# Fitting a helical minibinder to adenosylcobinamide kinase

The site on bacterial adenosylcobinamide kinase posed a problem of mixed chemistry. Nonpolar and aromatic side chains lay along its helices, charged groups lined its edges, and a glycine-rich phosphate-binding loop offered a row of polar backbone groups. A binder had to cover the nonpolar surface while compensating any polar groups it took away from water.

Target sequence: MAKMIFVTGGARSGKSRYAQQLAEQQPGDLLYIAPAQIQDEEMAARVELHRESRGERWQLLEEPLWLVDRLPDAVTGKGALLLDCVTLWLANLSFHFAEKPGPVLAEVDRLIELAWQLEEPLYLVSNELGGGIVPENRLARKFRDLAGIVNQRLAAASDEAWLMVAGLPVRLK

The starting design was a 67-residue minibinder that met the site with two helices.

Starting sequence: DDEDADEVLNLVGRLMALARSIYRIAEKIAEEDDEDSEDNEEILEELKKGFRKLYRKLIRELMDLQE

This is the structural model for those sequences.
């Protein structure tokens, strides 16, 4: 069965909903991996509303950076994992590693290796950031380029890849 | 659309610049053990406040876009 499923698309393309629907086809409890670092009560309340809307099958792992270190224990008792989203995880890593792409890419490669070792499928939600105006800010350009490279690596490593366009899934592989 | 991706990239770029400034000030504070560090501590806290504000906006943008 598929071990890695990559779902990408533009803003409001339906990618999170579709990835969640795919993961819900798996049996048992499900793990939602949230790379958001909770900063205040307003954000915590919004996160809690999203958690409640997902339903009773979904358990939550809040981890901004070290997903690969946390997942072997967190996956226990789960039938599938959903990372929503890769873009935020990359941003967090980029903030941590001071824009150095090497350590960020190393964490991505570690996630790919872990996903192949796990029995549980990993669903990945990412964003397409390359379709707009070239950013004037050099750091924004570096991140756009890094995100593009990461999306390529994740899609290449995945057994299935989907592009969401206006809520419609287009199978890429 | 492209405008939403542009806003995410703009926020990330600004956050990366703030993170860089935060690292630089933290290094200055670690190198100095006196009252110059007190002024730098104030600058650091202002940078951290700015970072948190923009990070909340980034989270909001990404969560809203994925609904």
């Amino acid at each position: 069965m598929a071990k890695m499923i990559f779902v990408t698309g533009g803003a409001r393309s339906g990618k999170s909903r579709y990835a969640q629907q795919l993961a819900e086809q798996q049996p048992g409890d499900l793990l939602y991996i949230a790379p958001a670092q909770i900063q205040d009560e307003e954000m915590a309340a919004r996160v809690e509303l999203h958690r409640e809307s997902r339903g009773e099958r979904w358990q939550l792992l809040e981890e901004p950076l070290w997903l690969v270190d946390r997942l072997p224990d967190a996956v226990t008792g789960k039938g599938a994992l959903l990372l929503d989203c890769v873009t935020l995880w990359l941003a967090n890593l980029s903030f941590h590693f001071a824009e150095k792409p090497g350590p960020v890419l190393a964490e991505v490669d570690r996630l790919i290796e872990l996903a192949w070792q796990l029995e549980e499928p990993l669903y990945l939600v990412s964003n397409e950031l390359g379709g707009g105006i070239v950013p004037e800010n050099r750091l924004a350009r570096k991140f756009r380029d890094l995100a593009g490279i990461v999306n390529q690596r994740l899609a290449a490593a995945s057994d299935e890849a989907w592009l969401m366009v206006a809520g419609l899934p287009v199978r890429l592989k | 659309d492209d405008e939403d991706a542009d806003e995410v990239l703009n926020l990330v770029g600004r956050l990366m610049a703030l993170a860089r400034s935060i690292y630089r000030i933290a290094e200055k504070i670690a190198e100095e053990d006196d009252e110059d560090s007190e002024d730098n501590e104030e600058i650091l806290e202002e940078l951290k406040k700015g970072f948190r504000k923009l990070y909340r906006k980034l989270i909001r943008e990404l969560m809203d876009l994925q609904e």

All structures and effects on binding described here were computed rather than measured, and they may be mistaken. Each candidate was made from the best design so far, called the parent, and compared with it.

## 1. Candidate G13Y/L15F/M63H

G13Y/L15F/M63H was predicted to bind far more weakly than the parent. In the binder's first helix, G13 had grazed target N137, L139 and A140, and L15 had rested on target F95. In the second helix, M63 had lain against target R46 and H50. The candidate could not be placed reliably, so its contacts were unknown. A tyrosine ring may have overfilled the space beside the former glycine, but no mutation was tested alone.

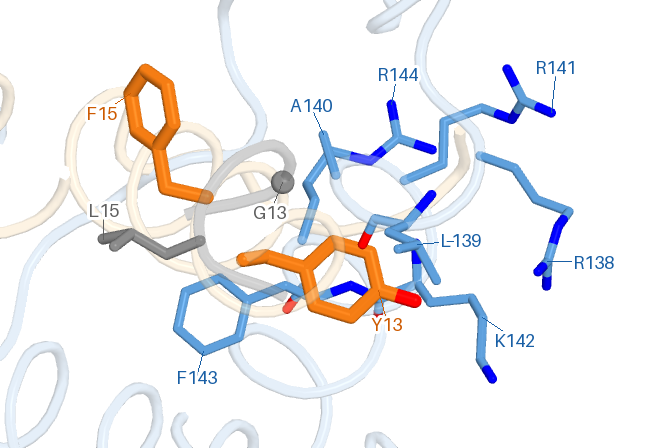
G13Y and L15F, laid onto the parent's pose near target L139, A140 and F143, with old side chains gray, new ones orange and target residues blue. Here and below, any dashes link polar atoms that lie close in one sampled model; the text goes by what most predictions agree on, which may be fewer bonds.

## 2. Candidate Y55H/M63Y/Q66R

With Y55H/M63Y/Q66R, all in the second helix, the design was predicted to bind more weakly. Binder Y55 had hydrogen-bonded to target N92 and the Q37 backbone while packing against L88 and F95. The shorter histidine retained only the N92 bond and the F95 contact. Binder Y63 made glancing contacts where methionine had packed, and R66 lay against target S16 instead of C85. Losing the tyrosine's reach at position 55 was a plausible cost, though it could not be separated from the other changes.

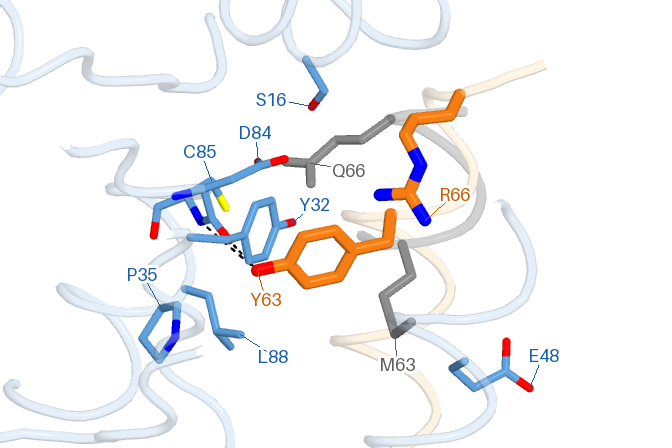
Q66R and M63Y among target S16, Y32, P35, D84, C85 and L88.

## 3. Candidate D2E

D2E left predicted binding about the same and was not kept. At the start of the binder's first helix, either acid rested against target G132. The extra methylene preserved the charge and found no new partner.

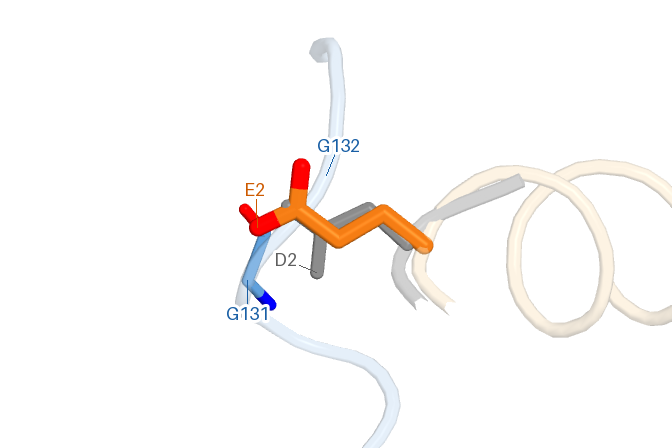
D2E beside target G131 and G132.

## 4. Candidate L58K

The single mutation L58K gave a design predicted to bind far more weakly. The leucine, in the binder's second helix, had packed against target F95, and no dependable binding arrangement emerged with lysine. Placing an ammonium group in this nonpolar contact probably carried a heavy desolvation cost, and it may also have disturbed packing between the binder's helices.

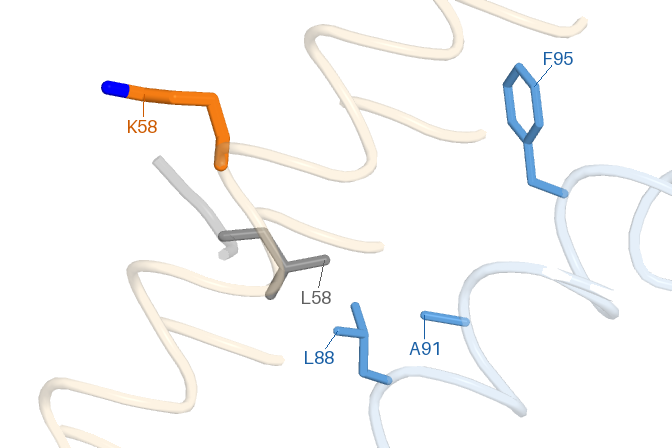
L58K near target L88, A91 and F95.

## 5. Candidate R52K/R56K/E67S

R52K/R56K/E67S was predicted to bind about as tightly as the parent, which stayed in place. Binder K52 packed against target Q39, which arginine had only brushed. Binder K56 preserved the salt bridge to target D40, added one to E42 and touched M43. At the binder's terminus, S67 gave up target H50 for a backbone hydrogen bond with G14. These polar contacts appeared to be exchangeable with little net effect.

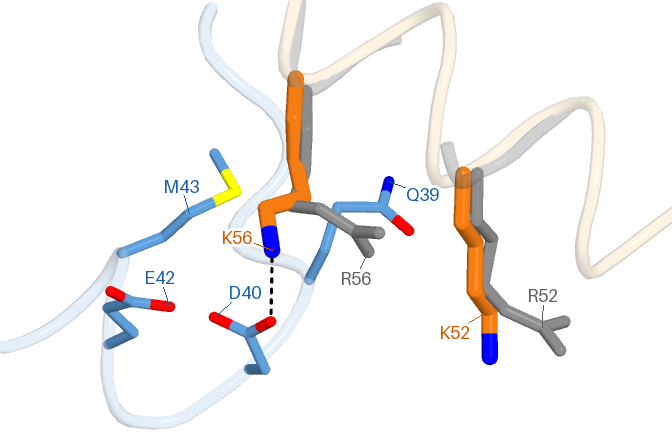
R56K and R52K with target Q39, D40, E42 and M43.

## 6. Candidate G13L/A17F/Y55T

For G13L/A17F/Y55T, much weaker binding was predicted. Binder G13 and A17 had both lightly touched target L139, while binder Y55 had reached from target Q37 to F95. The new complex was too uncertain to interpret. Bulk at the small positions could have held the first helix away, and threonine was probably too short to replace the tyrosine, but their separate contributions remained unknown.

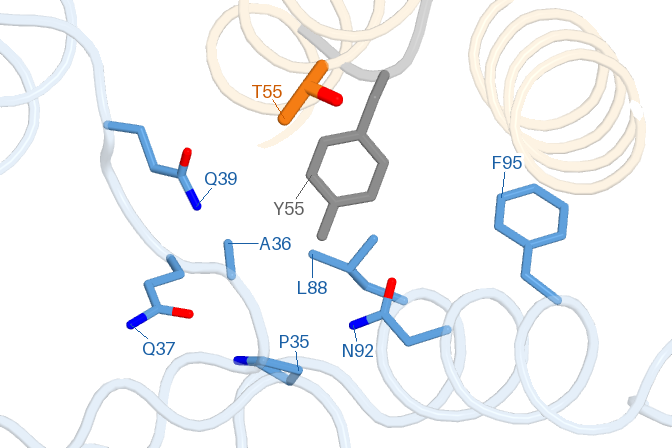
Y55T among target Q37, Q39, L88, N92 and F95.

## 7. Candidate L15D

L15D alone was predicted to make the design bind far more weakly. Binder L15 had covered part of target F95 from the first helix, and the aspartate variant found no trustworthy placement. A carboxylate is strongly hydrated and a poor partner for a phenyl ring. Together with L58K, the result suggested that these leucines beside F95 could not be traded for charged residues.

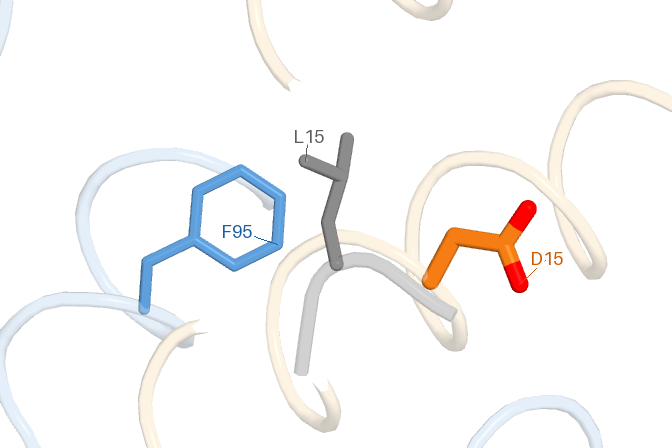
L15D, laid onto the parent's pose, beside target F95.

## 8. Candidate Q66N

Q66N was predicted to bind more tightly and became the parent. Near the end of the binder's second helix, glutamine had simply rested against target C85. Asparagine instead hydrogen-bonded to target D84 and N127, packed against K15, and used its backbone to bond with S16. The neighboring binder residue E67 also gained a backbone hydrogen bond with target S13.

The two side chains carried the same amide and differed only by a methylene. The shorter one apparently met its polar partners while letting the main chain settle against the phosphate-binding loop.

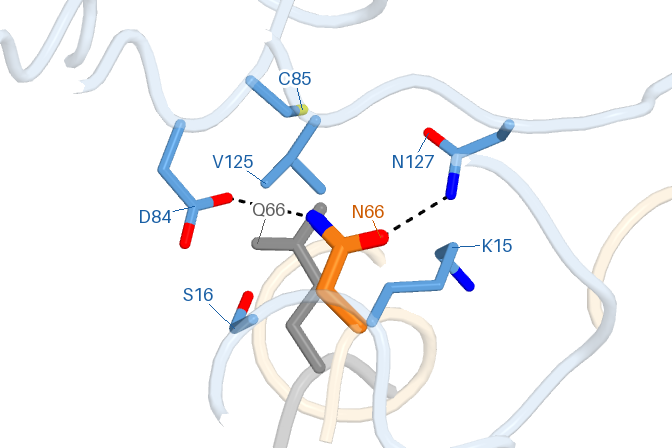
Q66N among target K15, S16, D84, C85 and N127.

## 9. Candidate L58A/L62I/E67S

Against the new parent, L58A/L62I/E67S was predicted to bind far more weakly. Binder A58 no longer reached target F95. Binder L62 had packed against target C85, T87 and L88, whereas the β-branched isoleucine kept only L88. Binder S67 retained the backbone bond to target G14 but lost that to S13. Because E67S had been tolerated in candidate 5, the thinner packing at positions 58 and 62 seemed the likelier cause, although the parent had since changed.

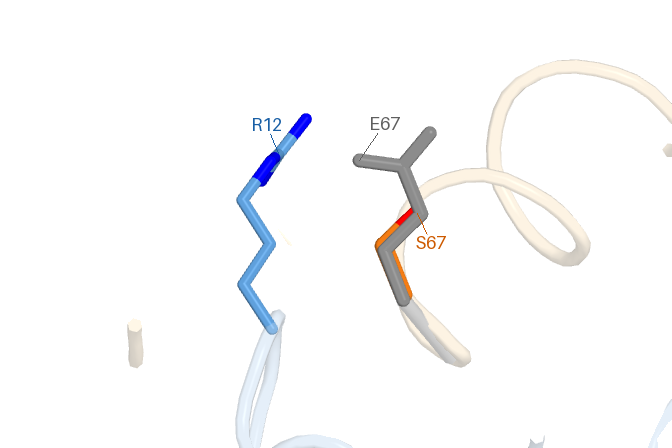
E67S near target R12.

## 10. Candidate Y23N

Y23N made essentially no difference to predicted binding and was set aside. Binder Y23, in the first helix, had hydrogen-bonded to the backbone of target H96, while asparagine made no lasting contact. That bond apparently contributed little, perhaps because water could replace it at the edge of the interface.

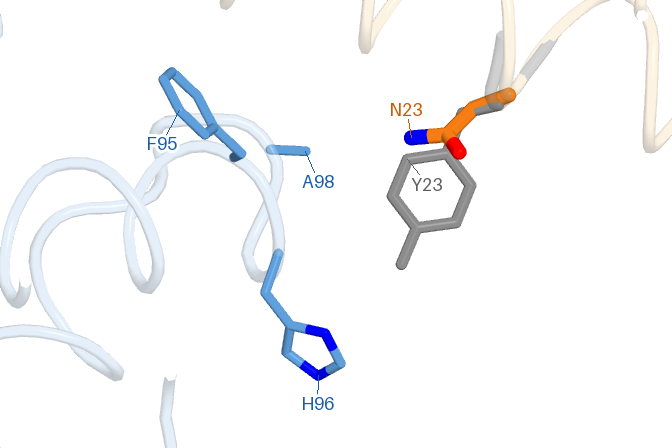
Y23N near target F95, H96 and A98.

## 11. Candidate L9F/A17D/D64Q

The combination L9F/A17D/D64Q was predicted to bind more weakly. Binder F9 kept leucine's contacts with target L129, P135 and R144 and added F143. Binder D17 gained a hydrogen bond to target N137, and position 64 still only skimmed target R12. Elsewhere, however, binder A5, A19 and Y23 lost their respective contacts with target L129, F95 and H96. The larger ring or the new carboxylate may have shifted the first helix, trading local gains for losses along its length.

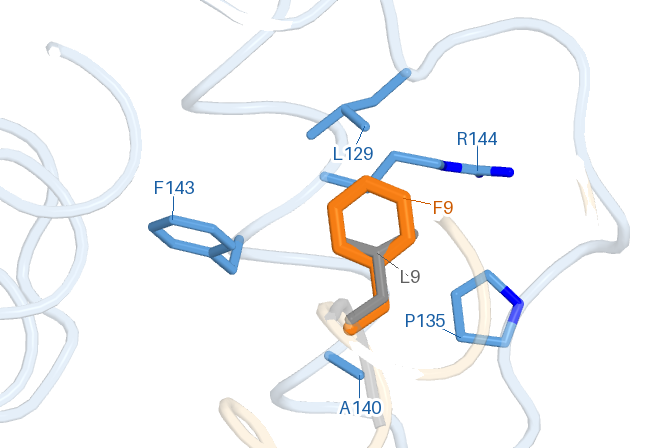
L9F among target L129, P135, F143 and R144.

## 12. Candidate M16L/I59V/L65M

M16L/I59V/L65M was predicted to bind more tightly, and all three mutations were carried forward alongside Q66N. Binder L16 retained methionine's contacts with target F95, E99 and L139 and added S94. Binder V59 stayed against target A36 but exchanged M43 for L88. Binder M65 behaved as leucine had, packing against target A11 and N127 and bonding through its backbone to R12 and K15.

Elsewhere, binder Y55 gained contact with target Q39 and binder L58 with target L88, although binder D4 lost its salt bridge to target R12. Small changes of shape that preserved nonpolar character seemed to seat the helices better, but the gain could be assigned only to the set.

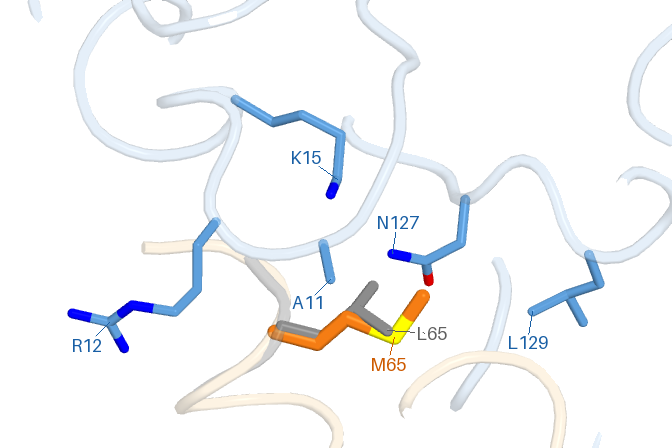
L65M with target A11, R12, K15 and N127.

## 13. Candidate L16F

L16F yielded a design predicted to bind more weakly. Binder F16 touched target S94, F95, E99 and L139, just as leucine had, and also reached F143, so the contacts alone did not explain the loss. A position that accommodated methionine and leucine may have been too confined for a rigid ring.

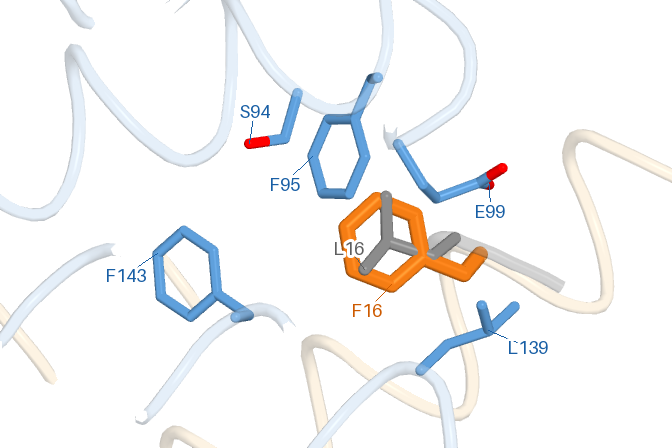
L16F among target S94, F95, E99, L139 and F143.

## 14. Candidate V12I

With V12I, predicted binding was about unchanged, and valine stayed. The isoleucine, in the binder's first helix, kept the contact with target F143 and extended to A91. There seemed to be room for another carbon but little reward for supplying it.

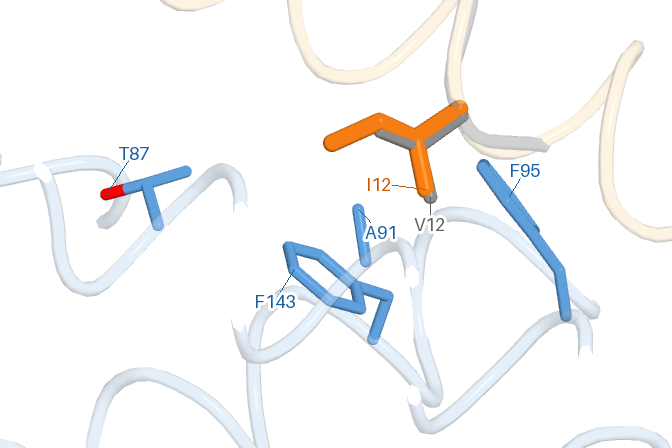
V12I near target T87, A91, F95 and F143.

## 15. Candidate A5T/E7R/D64L

A5T/E7R/D64L was predicted to bind much as the parent did and was not adopted. Binder T5 packed against target L129 as alanine had, though binder L9 lost its contact there. Position 7 engaged the target with neither charge. Binder L64 gave up the aspartate's salt bridge to target R46, suggesting that this ion pair was dispensable or that its loss was offset.

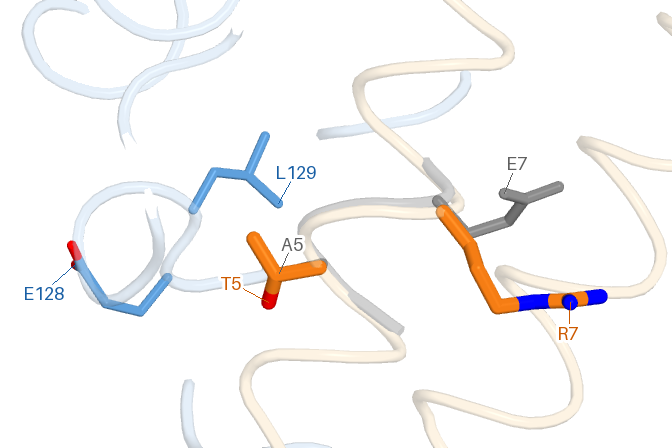
A5T and E7R near target E128 and L129.

## 16. Candidate E32N

E32N was predicted to bind neither appreciably more tightly nor more weakly, so the parent remained. Position 32 lay in the binder's connecting loop, away from the target with either side chain. A few contacts shifted elsewhere, without evident consequence.

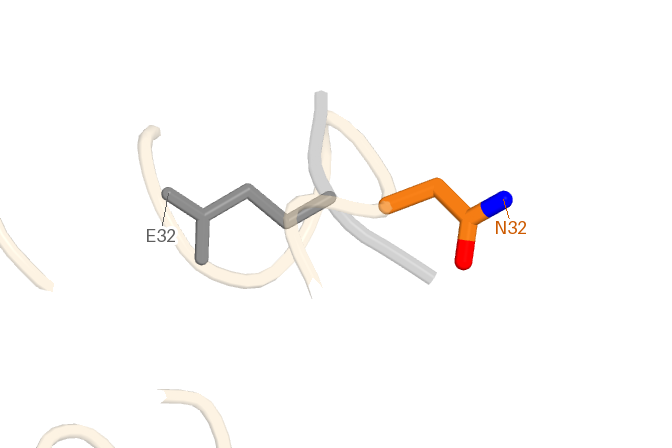
E32N, with no target residue close enough to be drawn.

## 17. Candidate A30E

A30E also left predicted binding about level and was not retained. Neither alanine nor glutamate, late in the binder's first helix, made sustained contact with the target. The added charge was probably tolerated because it stayed outside the interface.

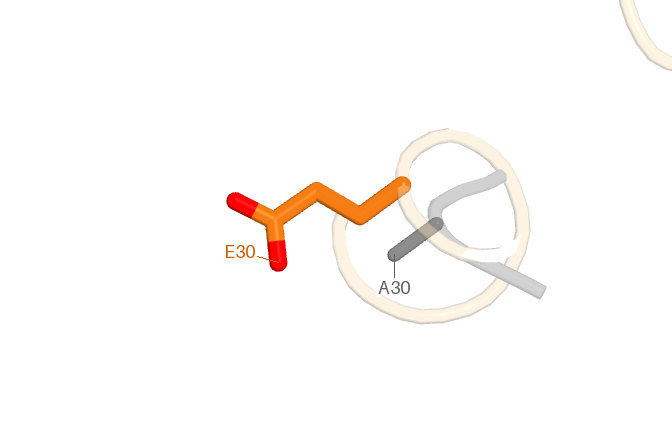
A30E, with no target residue near enough to appear.

## The resulting design and the site's preferences

The best design was candidate 12, which carried M16L/I59V/L65M/Q66N relative to the start. It was predicted to bind far more tightly than the starting design, and its interface was modelled with confidence.

Final sequence: DDEDADEVLNLVGRLLALARSIYRIAEKIAEEDDEDSEDNEEILEELKKGFRKLYRKLVRELMDMNE

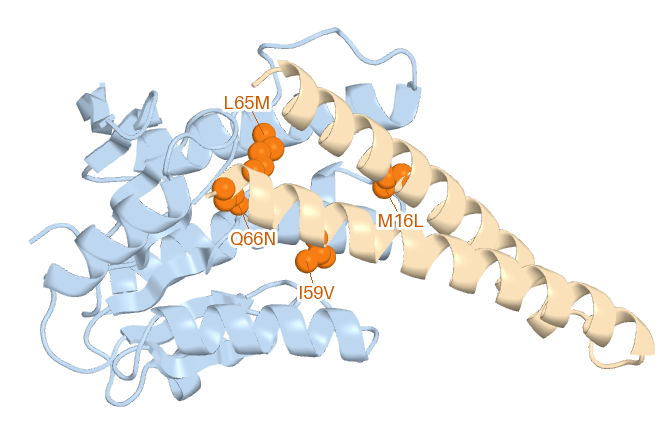
The whole final complex, with the target pale blue, the binder pale orange and the side chains that differ from the start as orange spheres.

The predictions favored a nonpolar core around target F95 and L88. Binder L15 and L58 had the clearest support, since a charge at either position sharply weakened predicted binding. Position 16 was better served by leucine than by phenylalanine. Evidence from combined mutations, which was less decisive, favored leucine at binder positions 9 and 62, valine at 59, glycine at 13, and a tyrosine at 55 that could both pack and hydrogen-bond.

At the phosphate-binding loop, the predictions favored a short amide, asparagine, at binder position 66 to meet target D84 and N127. Methionine supplied nonpolar packing at binder position 65, and the backbone of residues 65 to 67 bonded to the loop itself. Peripheral charges and the hydrogen bond from binder Y23 appeared to matter little. The changes to avoid were charging the leucines beside target F95 and, more tentatively, stripping away packing at binder positions 55, 58 and 62 or crowding the first helix's contact face with large side chains.